The target is a YdhG-like domain-containing protein from Chryseobacterium. Its site spans helices, strands and loops, mixing aromatic side chains with charged ones.

Target sequence: MNPIQEYFYRIDEPARSTLLFLRKKILESDPENITETLSFGLPFFKFKKKMLCYLYYSKKHKKHYISFYHGDRLDHPLLISEGRKKFKILLIDENEDLPVELILSLIMEVKKHIKF

The binder is an antibody Fv, with heavy (HC) and light (LC) chains each numbered sequentially: VH: EVQLVESGGGLVQPGGSLRLSCAASGFTFSSYYMNWVRQAPGKGLEWVGEIRSKRTGYTTHYAESVKGRFTISRDDSKNSLYLQMNSLKTEDTAVYYCARDSYSSGYYASSSLEDGPWGQGTTVTVSS VL: DIVMTQTPLSLSVTPGQPASISCKSSQSLGPEGEPQKLNWVLQKPGQSPQRLIYEVSNRDSGVPDRFSGSGSGTDFTLKISRVEAEDVGVYYCMQTLQGWTFGQGTKLEIK

Structure prediction before any mutation:
């Protein structure tokens, strides 16, 4: 089992399936330019080698989340900074429908702020 | 009460073999990664290796100093962790501890509030 | 491998005085703004090691509030605001990101 896959497989259901589906949707949204890597033991997604987002878990909120780079440039009521300078997070409720369209739209906004 | 109890230490000659055991109780053993740590007399702590959970394929990782000579295994049905030590050297002389990793199978790579007992240790002496 | 460097290696403190132990990792132990994978462990004389602090600054249950941890990236500190006789032992920082790696240890003694 590769290290990226290992991150997801130690998570209990239903969250594991939700996060694997999200992973698939992120990669499928731009299969030529979005890659995944493991950094700090976490799944990171990059656009043309530039940081987009990563997945993690909030002990405080007891929820998984997606953390968006350039979060200081993003404006949405569901995004939380919690003292982060460059990132904002979107909490994922494993018992609710995954907001895939919102997440992909936020990734698209992050892409607009990437400098090459 | 979370408890870890090591056993199987003893005196062995260089080139010999020894198998250590760690009995776990008071928690869901199968959900946690487990570690072996050793401490040579008068020295600091040295990580020996880890074994991960069934859900993650029981993957093992070892410190370079023991790779190829030591094997970590676990039996979740017996709540037991093992260390098979082969081709022992005098520098393997140490107190060996088993330790629960802060990881829970219900969580990613972050610690939990209930992580972290170490066992009392078992002494291995490798001497001619 | 991640190397953990601890300073000082020995500390002799008058009871009631503060103590500070520094730990430096060879690489970052987490993304900015996330909990870093650094713990502090105490081994009291004749005892097995026990965790004091997890993820930089979180005290384990039963650890007195005179112990505090701080830091981020590669630089971490354990502070004891007022040293007591029961605090003697060897303090280790450790990373839990890739396997486990320990600092060399800091022996705390009462002067």

All structures and binding changes here are a computational model's predictions, not experimental observations. Each design edits the parent, the best design so far.

Initially, CDR-H2 faces target Glu6, Arg10 and Asp12, while CDR-H3 lies against target Tyr57. CDR-L1 covers target Phe40, Leu42, Tyr54 and Tyr56 and reaches Arg84.

What happens when LC Gly30, in CDR-L1, changes to Leu?

Prediction: Computed binding goes up sharply, and this design becomes the parent. Glycine only grazes target Phe40, whereas leucine rests against target Leu42 and Tyr56, plausibly burying hydrophobic surface. LC Glu32 also gains contact with target Arg84 and a hydrogen bond to the target Lys85 backbone.

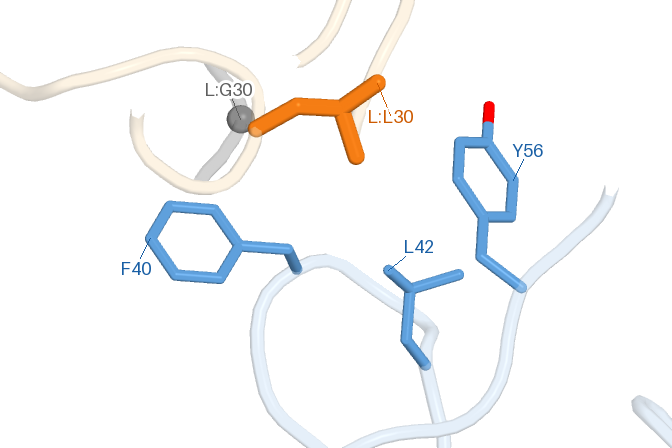
LC Gly30 to Leu, with the old residue gray, the new orange, and target Phe40, Leu42 and Tyr56 blue. The close-ups each come from a single predicted structure, whose polar contacts are dashed; the text goes by what most predictions agree on, which may be fewer bonds.

How do HC Tyr107 to Arg and HC Tyr108 to Pro fare in CDR-H3?

Prediction: The design ranks about the same, so the parent stays. HC position 107 trades target Tyr7 and Arg10 for Tyr57, while proline keeps target Tyr57 but loses Tyr56. Neither binder ring seems essential here.

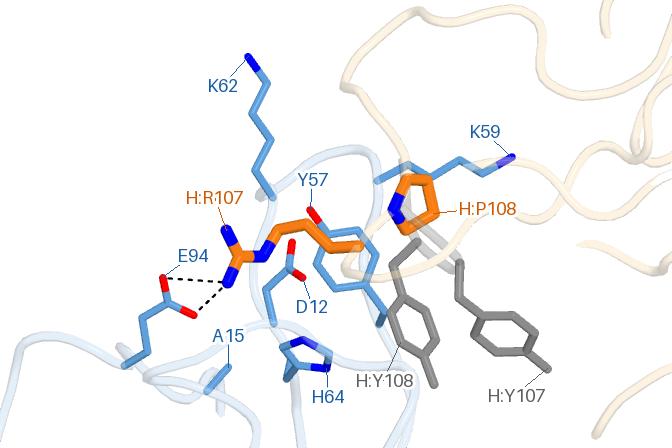
HC Tyr107 to Arg and Tyr108 to Pro near target Tyr57, Lys59 and His64, with the parent overlaid on the new pose.

What follows from HC Arg55 to Glu, HC Gly106 to Asp and HC Tyr108 to Asn?

Prediction: The calculation strongly disfavors them and cannot place the binder reliably. In the parent's CDR-H2, Arg55 forms a salt bridge with target Asp12, which glutamate could repel. HC Gly106 brushes target Arg10 and HC Tyr108 meets target Tyr56 and Tyr57, so those edits may also contribute.

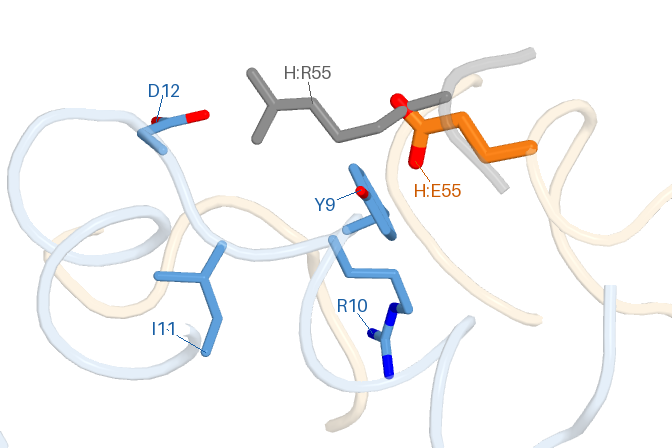
HC Arg55 to Glu beside target Tyr9, Arg10 and Asp12.

What about HC Thr59 to Asp, in CDR-H2, with LC Gly33 to Ala, in CDR-L1?

Prediction: This is a much poorer predicted binder, with no dependable binding geometry. The threonine lies near target Glu6, and the glycine near target Arg84. Such faint contacts explain little, though aspartate might repel the glutamate, or alanine might strain the loop.

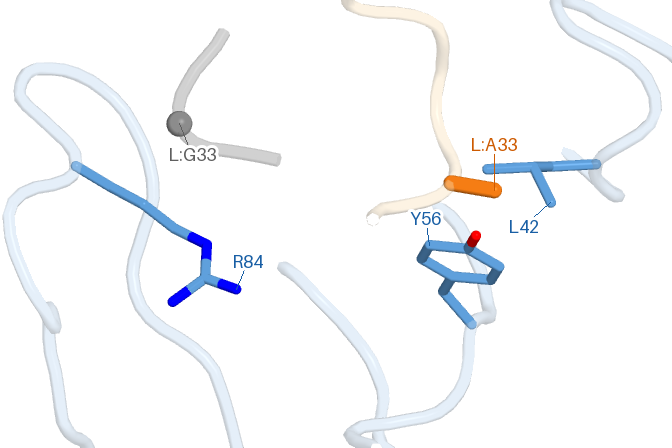
LC Gly33 to Ala, overlaid on the parent's pose, near target Leu42, Tyr56 and Arg84.

How does a design with HC Tyr108 to Trp, LC Pro31 to Val and LC Gly33 to Tyr compare?

Prediction: It ranks far worse, and its placement is uncertain. LC Pro31 nestles among target Phe40, Leu42, Phe44 and Tyr54 in the parent. Replacing both a proline and a glycine may reshape CDR-L1, or tryptophan may crowd target Tyr56 and Tyr57.

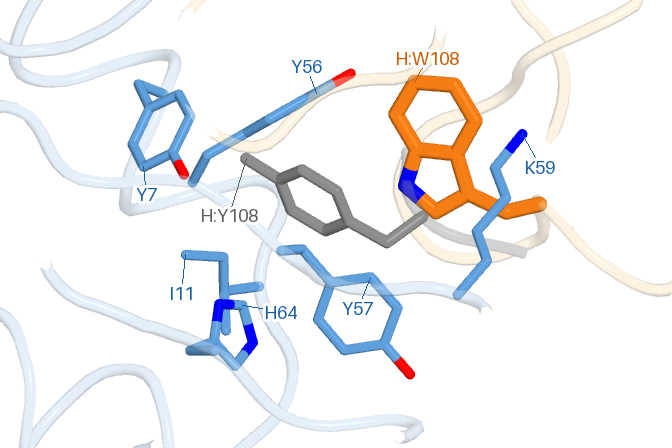
HC Tyr108 to Trp, overlaid on the parent's pose, near target Tyr56, Tyr57 and His64.

What does LC Glu34 to Pro do alone?

Prediction: Computed binding goes down steeply, leaving no trustworthy complex. This CDR-L1 glutamate hydrogen-bonds to target Tyr54 and Tyr65 and pairs with target Arg84. Proline can do neither and also restricts the backbone, which together probably explains the loss.

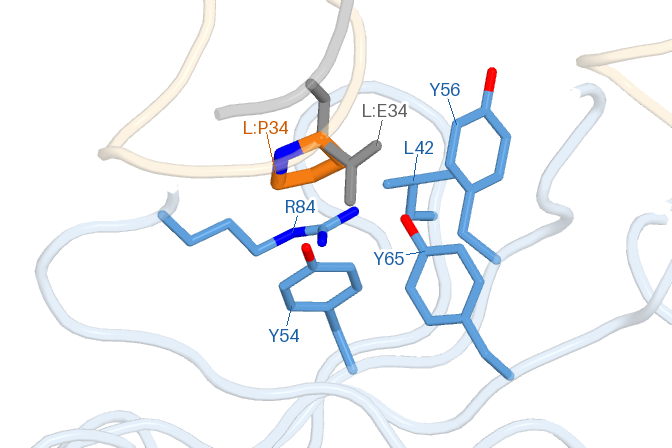
LC Glu34 to Pro among target Tyr54, Tyr65 and Arg84.

Where do LC Leu29 to Trp and LC Glu55 to Asp leave the design?

Prediction: It is heavily disfavored, with its position on the target unresolved. LC Leu29 only skims target Phe40, while LC Glu55, in CDR-L2, forms a salt bridge with target Lys59. Bulky tryptophan could disturb CDR-L1, or the shorter aspartate could miss the lysine.

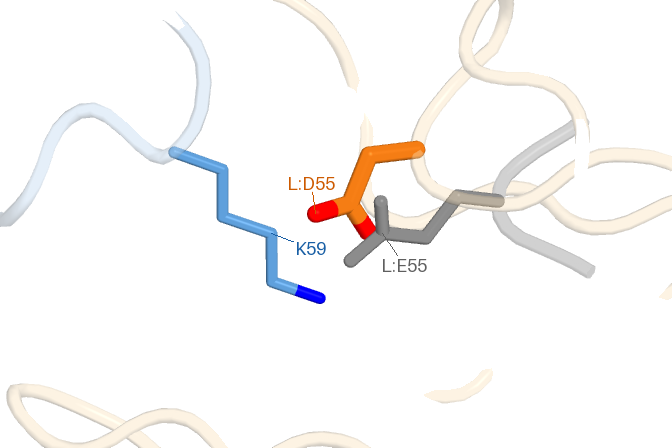
LC Glu55 to Asp beside target Lys59.

What comes of HC Tyr107 to Gln with LC Glu32 to Gln?

Prediction: The pair ranks much worse and yields no reliable structure. In the parent, the tyrosine contacts target Tyr7 and Arg10, and the glutamate contacts target Arg84 and Lys85. Since an earlier design tolerates losing this tyrosine, the missing charge beside that basic loop is the likelier, though unproven, cause.

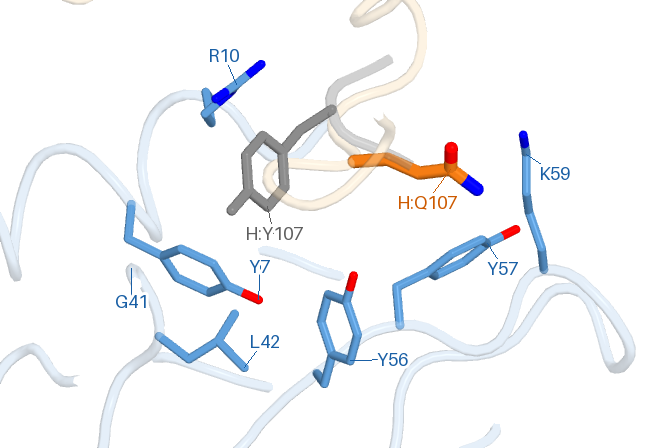
HC Tyr107 to Gln near target Tyr7, Arg10 and Tyr57.

How does the calculation treat HC Arg55 to Glu with HC Ser105 to Gly?

Prediction: It strongly disfavors the design and settles on no clear pose. HC Ser105, in CDR-H3, makes only glancing contact with target Arg10 and Asp12. Charge reversal opposite target Asp12 is again suspect, although glycine could also loosen the loop.

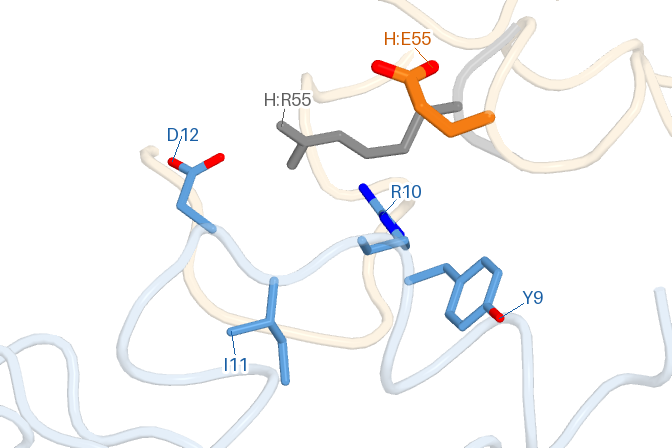
HC Arg55 to Glu, overlaid on the parent's pose, near target Arg10 and Asp12.

What is the effect of HC Tyr108 to Pro by itself?

Prediction: Computed binding holds about level, and the parent is retained. Proline keeps target Tyr57 and gives up Tyr56, while HC Tyr107 picks up target His64. A compact nonpolar residue apparently suffices.

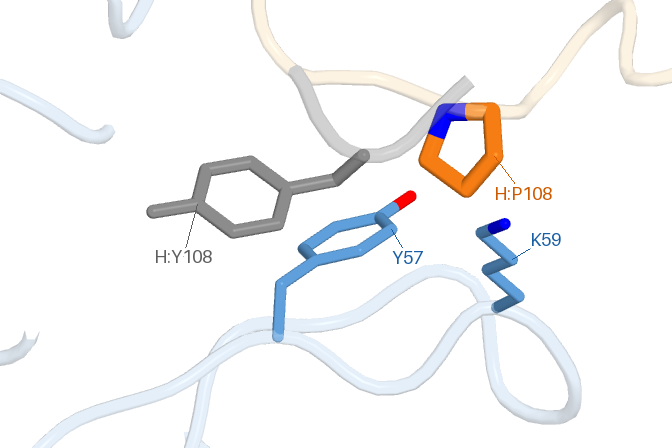
HC Tyr108 to Pro near target Tyr57 and Lys59, with the parent overlaid on the new pose.

What happens with HC Ser105 to Asp, HC Gly116 to Ala and LC Leu30 to Gly?

Prediction: The design ranks better, and all three edits carry forward. The restored glycine gives up target Leu42 and Tyr56. In CDR-H3, aspartate just reaches target Arg10 and alanine makes no lasting contact. HC Tyr107 leaves target Tyr7 and Arg10, while the HC Tyr108 backbone gains a hydrogen bond to target Tyr57. Charge attraction or a rearranged CDR-H3 may outweigh losing leucine, but no single edit can be credited.

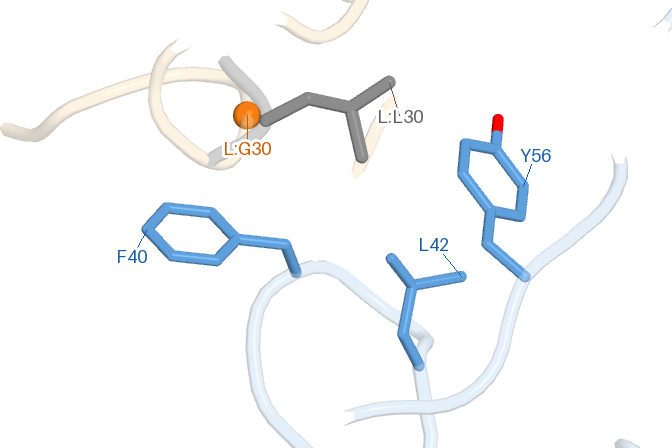
LC Leu30 to Gly beside target Phe40, Leu42 and Tyr56.

How do HC Tyr108 to Val and LC Glu32 to Val fare together?

Prediction: They make a far poorer predicted binder. In this parent, HC Tyr108 contacts target Tyr7, Arg10, Tyr56, Tyr57 and His64. Valine meets only target Ile11 and Tyr57, without the tyrosine's hydrogen bonds. LC Val32 loses the bond to the target Lys85 backbone and merely brushes target Tyr54. Either loss could matter.

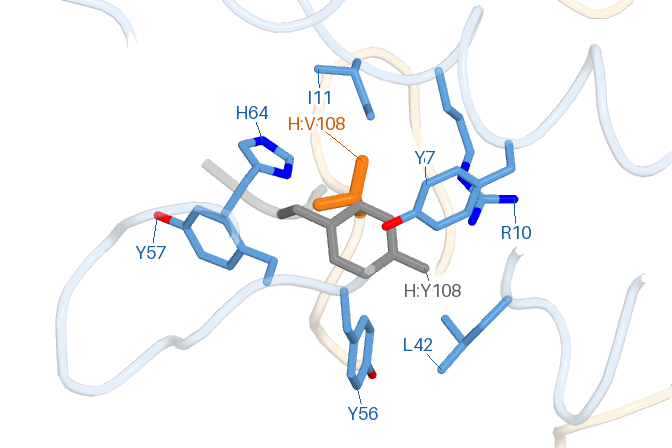
HC Tyr108 to Val among target Arg10, Ile11 and Tyr57.

What results from HC Arg52 to Gly, HC Arg55 to Asn and LC Glu32 to Gln?

Prediction: Computed binding goes down greatly. CDR-H2 loses its salt bridges to target Glu6 and Asp12, and LC Gln32 lets go of target Lys85. New contacts from HC Tyr33, Thr56 and Thr59 to target Glu6 or Arg10 apparently cannot compensate.

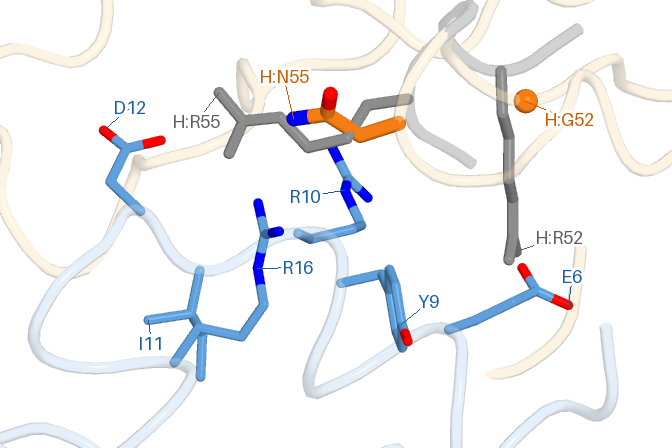
HC Arg52 to Gly and Arg55 to Asn near target Glu6, Arg10 and Asp12.

What about HC Arg52 to Lys with HC Tyr108 to Val?

Prediction: The calculation favors this design, which becomes the parent. Lysine preserves the salt bridge to target Glu6, and HC Thr59 gains a hydrogen bond to that residue. Valine retains only target Tyr57. Its presence here suggests that LC Val32 drives the drop in the double-valine design, unless lysine offsets a cost of HC Val108.

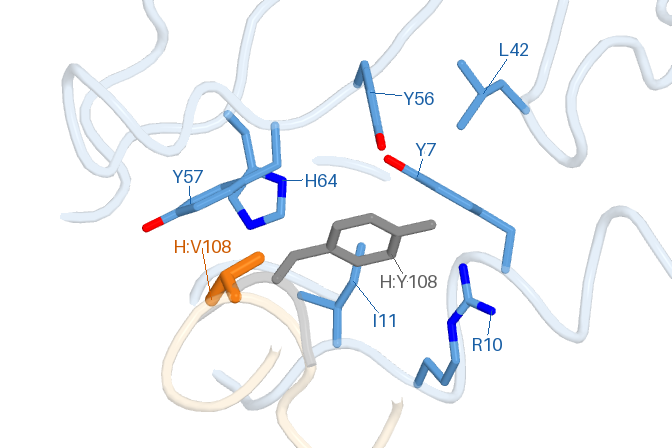
HC Tyr108 to Val near target Tyr56, Tyr57 and His64.

How does HC Ser111 to Glu, in CDR-H3, combine with LC Gly30 to Met?

Prediction: The design ranks far worse. Glutamate loses serine's light touch on target Lys59. Methionine reaches target Tyr56 but, unlike leucine earlier, not Leu42. LC Pro31 loses target Tyr56, perhaps displaced by methionine, and HC Thr59 loses its hydrogen bond to target Glu6.

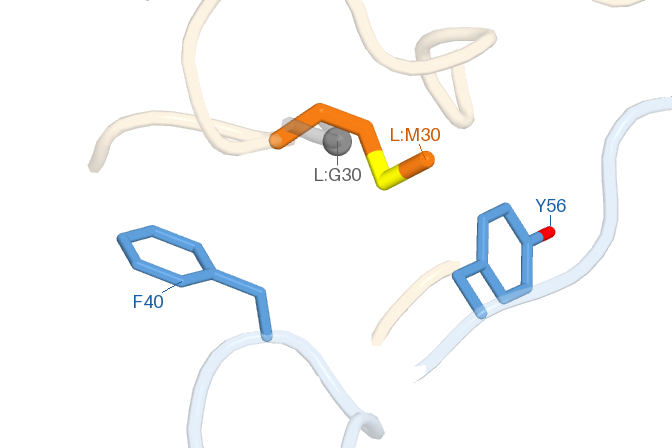
LC Gly30 to Met beside target Phe40 and Tyr56.

The best design overall carries HC Arg52 to Lys, Ser105 to Asp, Tyr108 to Val and Gly116 to Ala, with the original LC. It is a far better predicted binder than the start.

Final sequence: VH: EVQLVESGGGLVQPGGSLRLSCAASGFTFSSYYMNWVRQAPGKGLEWVGEIKSKRTGYTTHYAESVKGRFTISRDDSKNSLYLQMNSLKTEDTAVYYCARDSYSDGYVASSSLEDAPWGQGTTVTVSS VL: DIVMTQTPLSLSVTPGQPASISCKSSQSLGPEGEPQKLNWVLQKPGQSPQRLIYEVSNRDSGVPDRFSGSGSGTDFTLKISRVEAEDVGVYYCMQTLQGWTFGQGTKLEIK

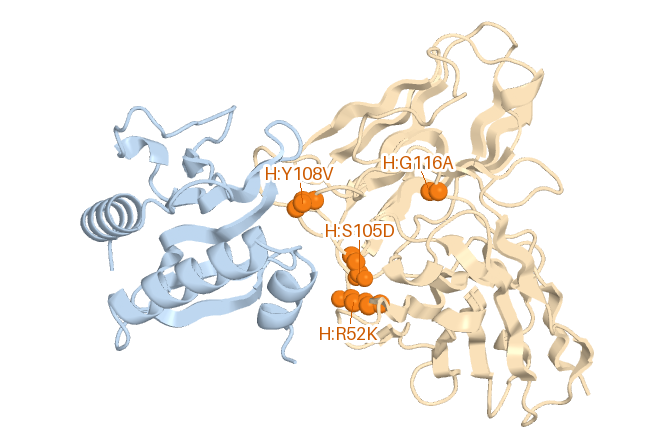
The final complex, with the target pale blue, the binder pale orange and side chains that differ from the start as orange spheres.

The predictions favor matched charges around a nonpolar patch. Positive HC Lys52 and Arg55 meet target Glu6 and Asp12, supported by the HC Thr59 hydroxyl. Acidic LC Glu32 and Glu34 engage the target's Arg84 and Lys85 loop, and LC Glu55 pairs with target Lys59. LC Pro31 covers the hydrophobic surface around target Phe40 and Leu42, while a compact nonpolar residue at HC position 108 can serve against target Tyr57. At LC position 30, leucine is favored alone, though the best design has glycine.

The clearest edit to avoid is LC Glu34 to Pro. On the less direct evidence of combined edits, the predictions also disfavor removing or reversing these charges and adding bulk at LC positions 29 and 33.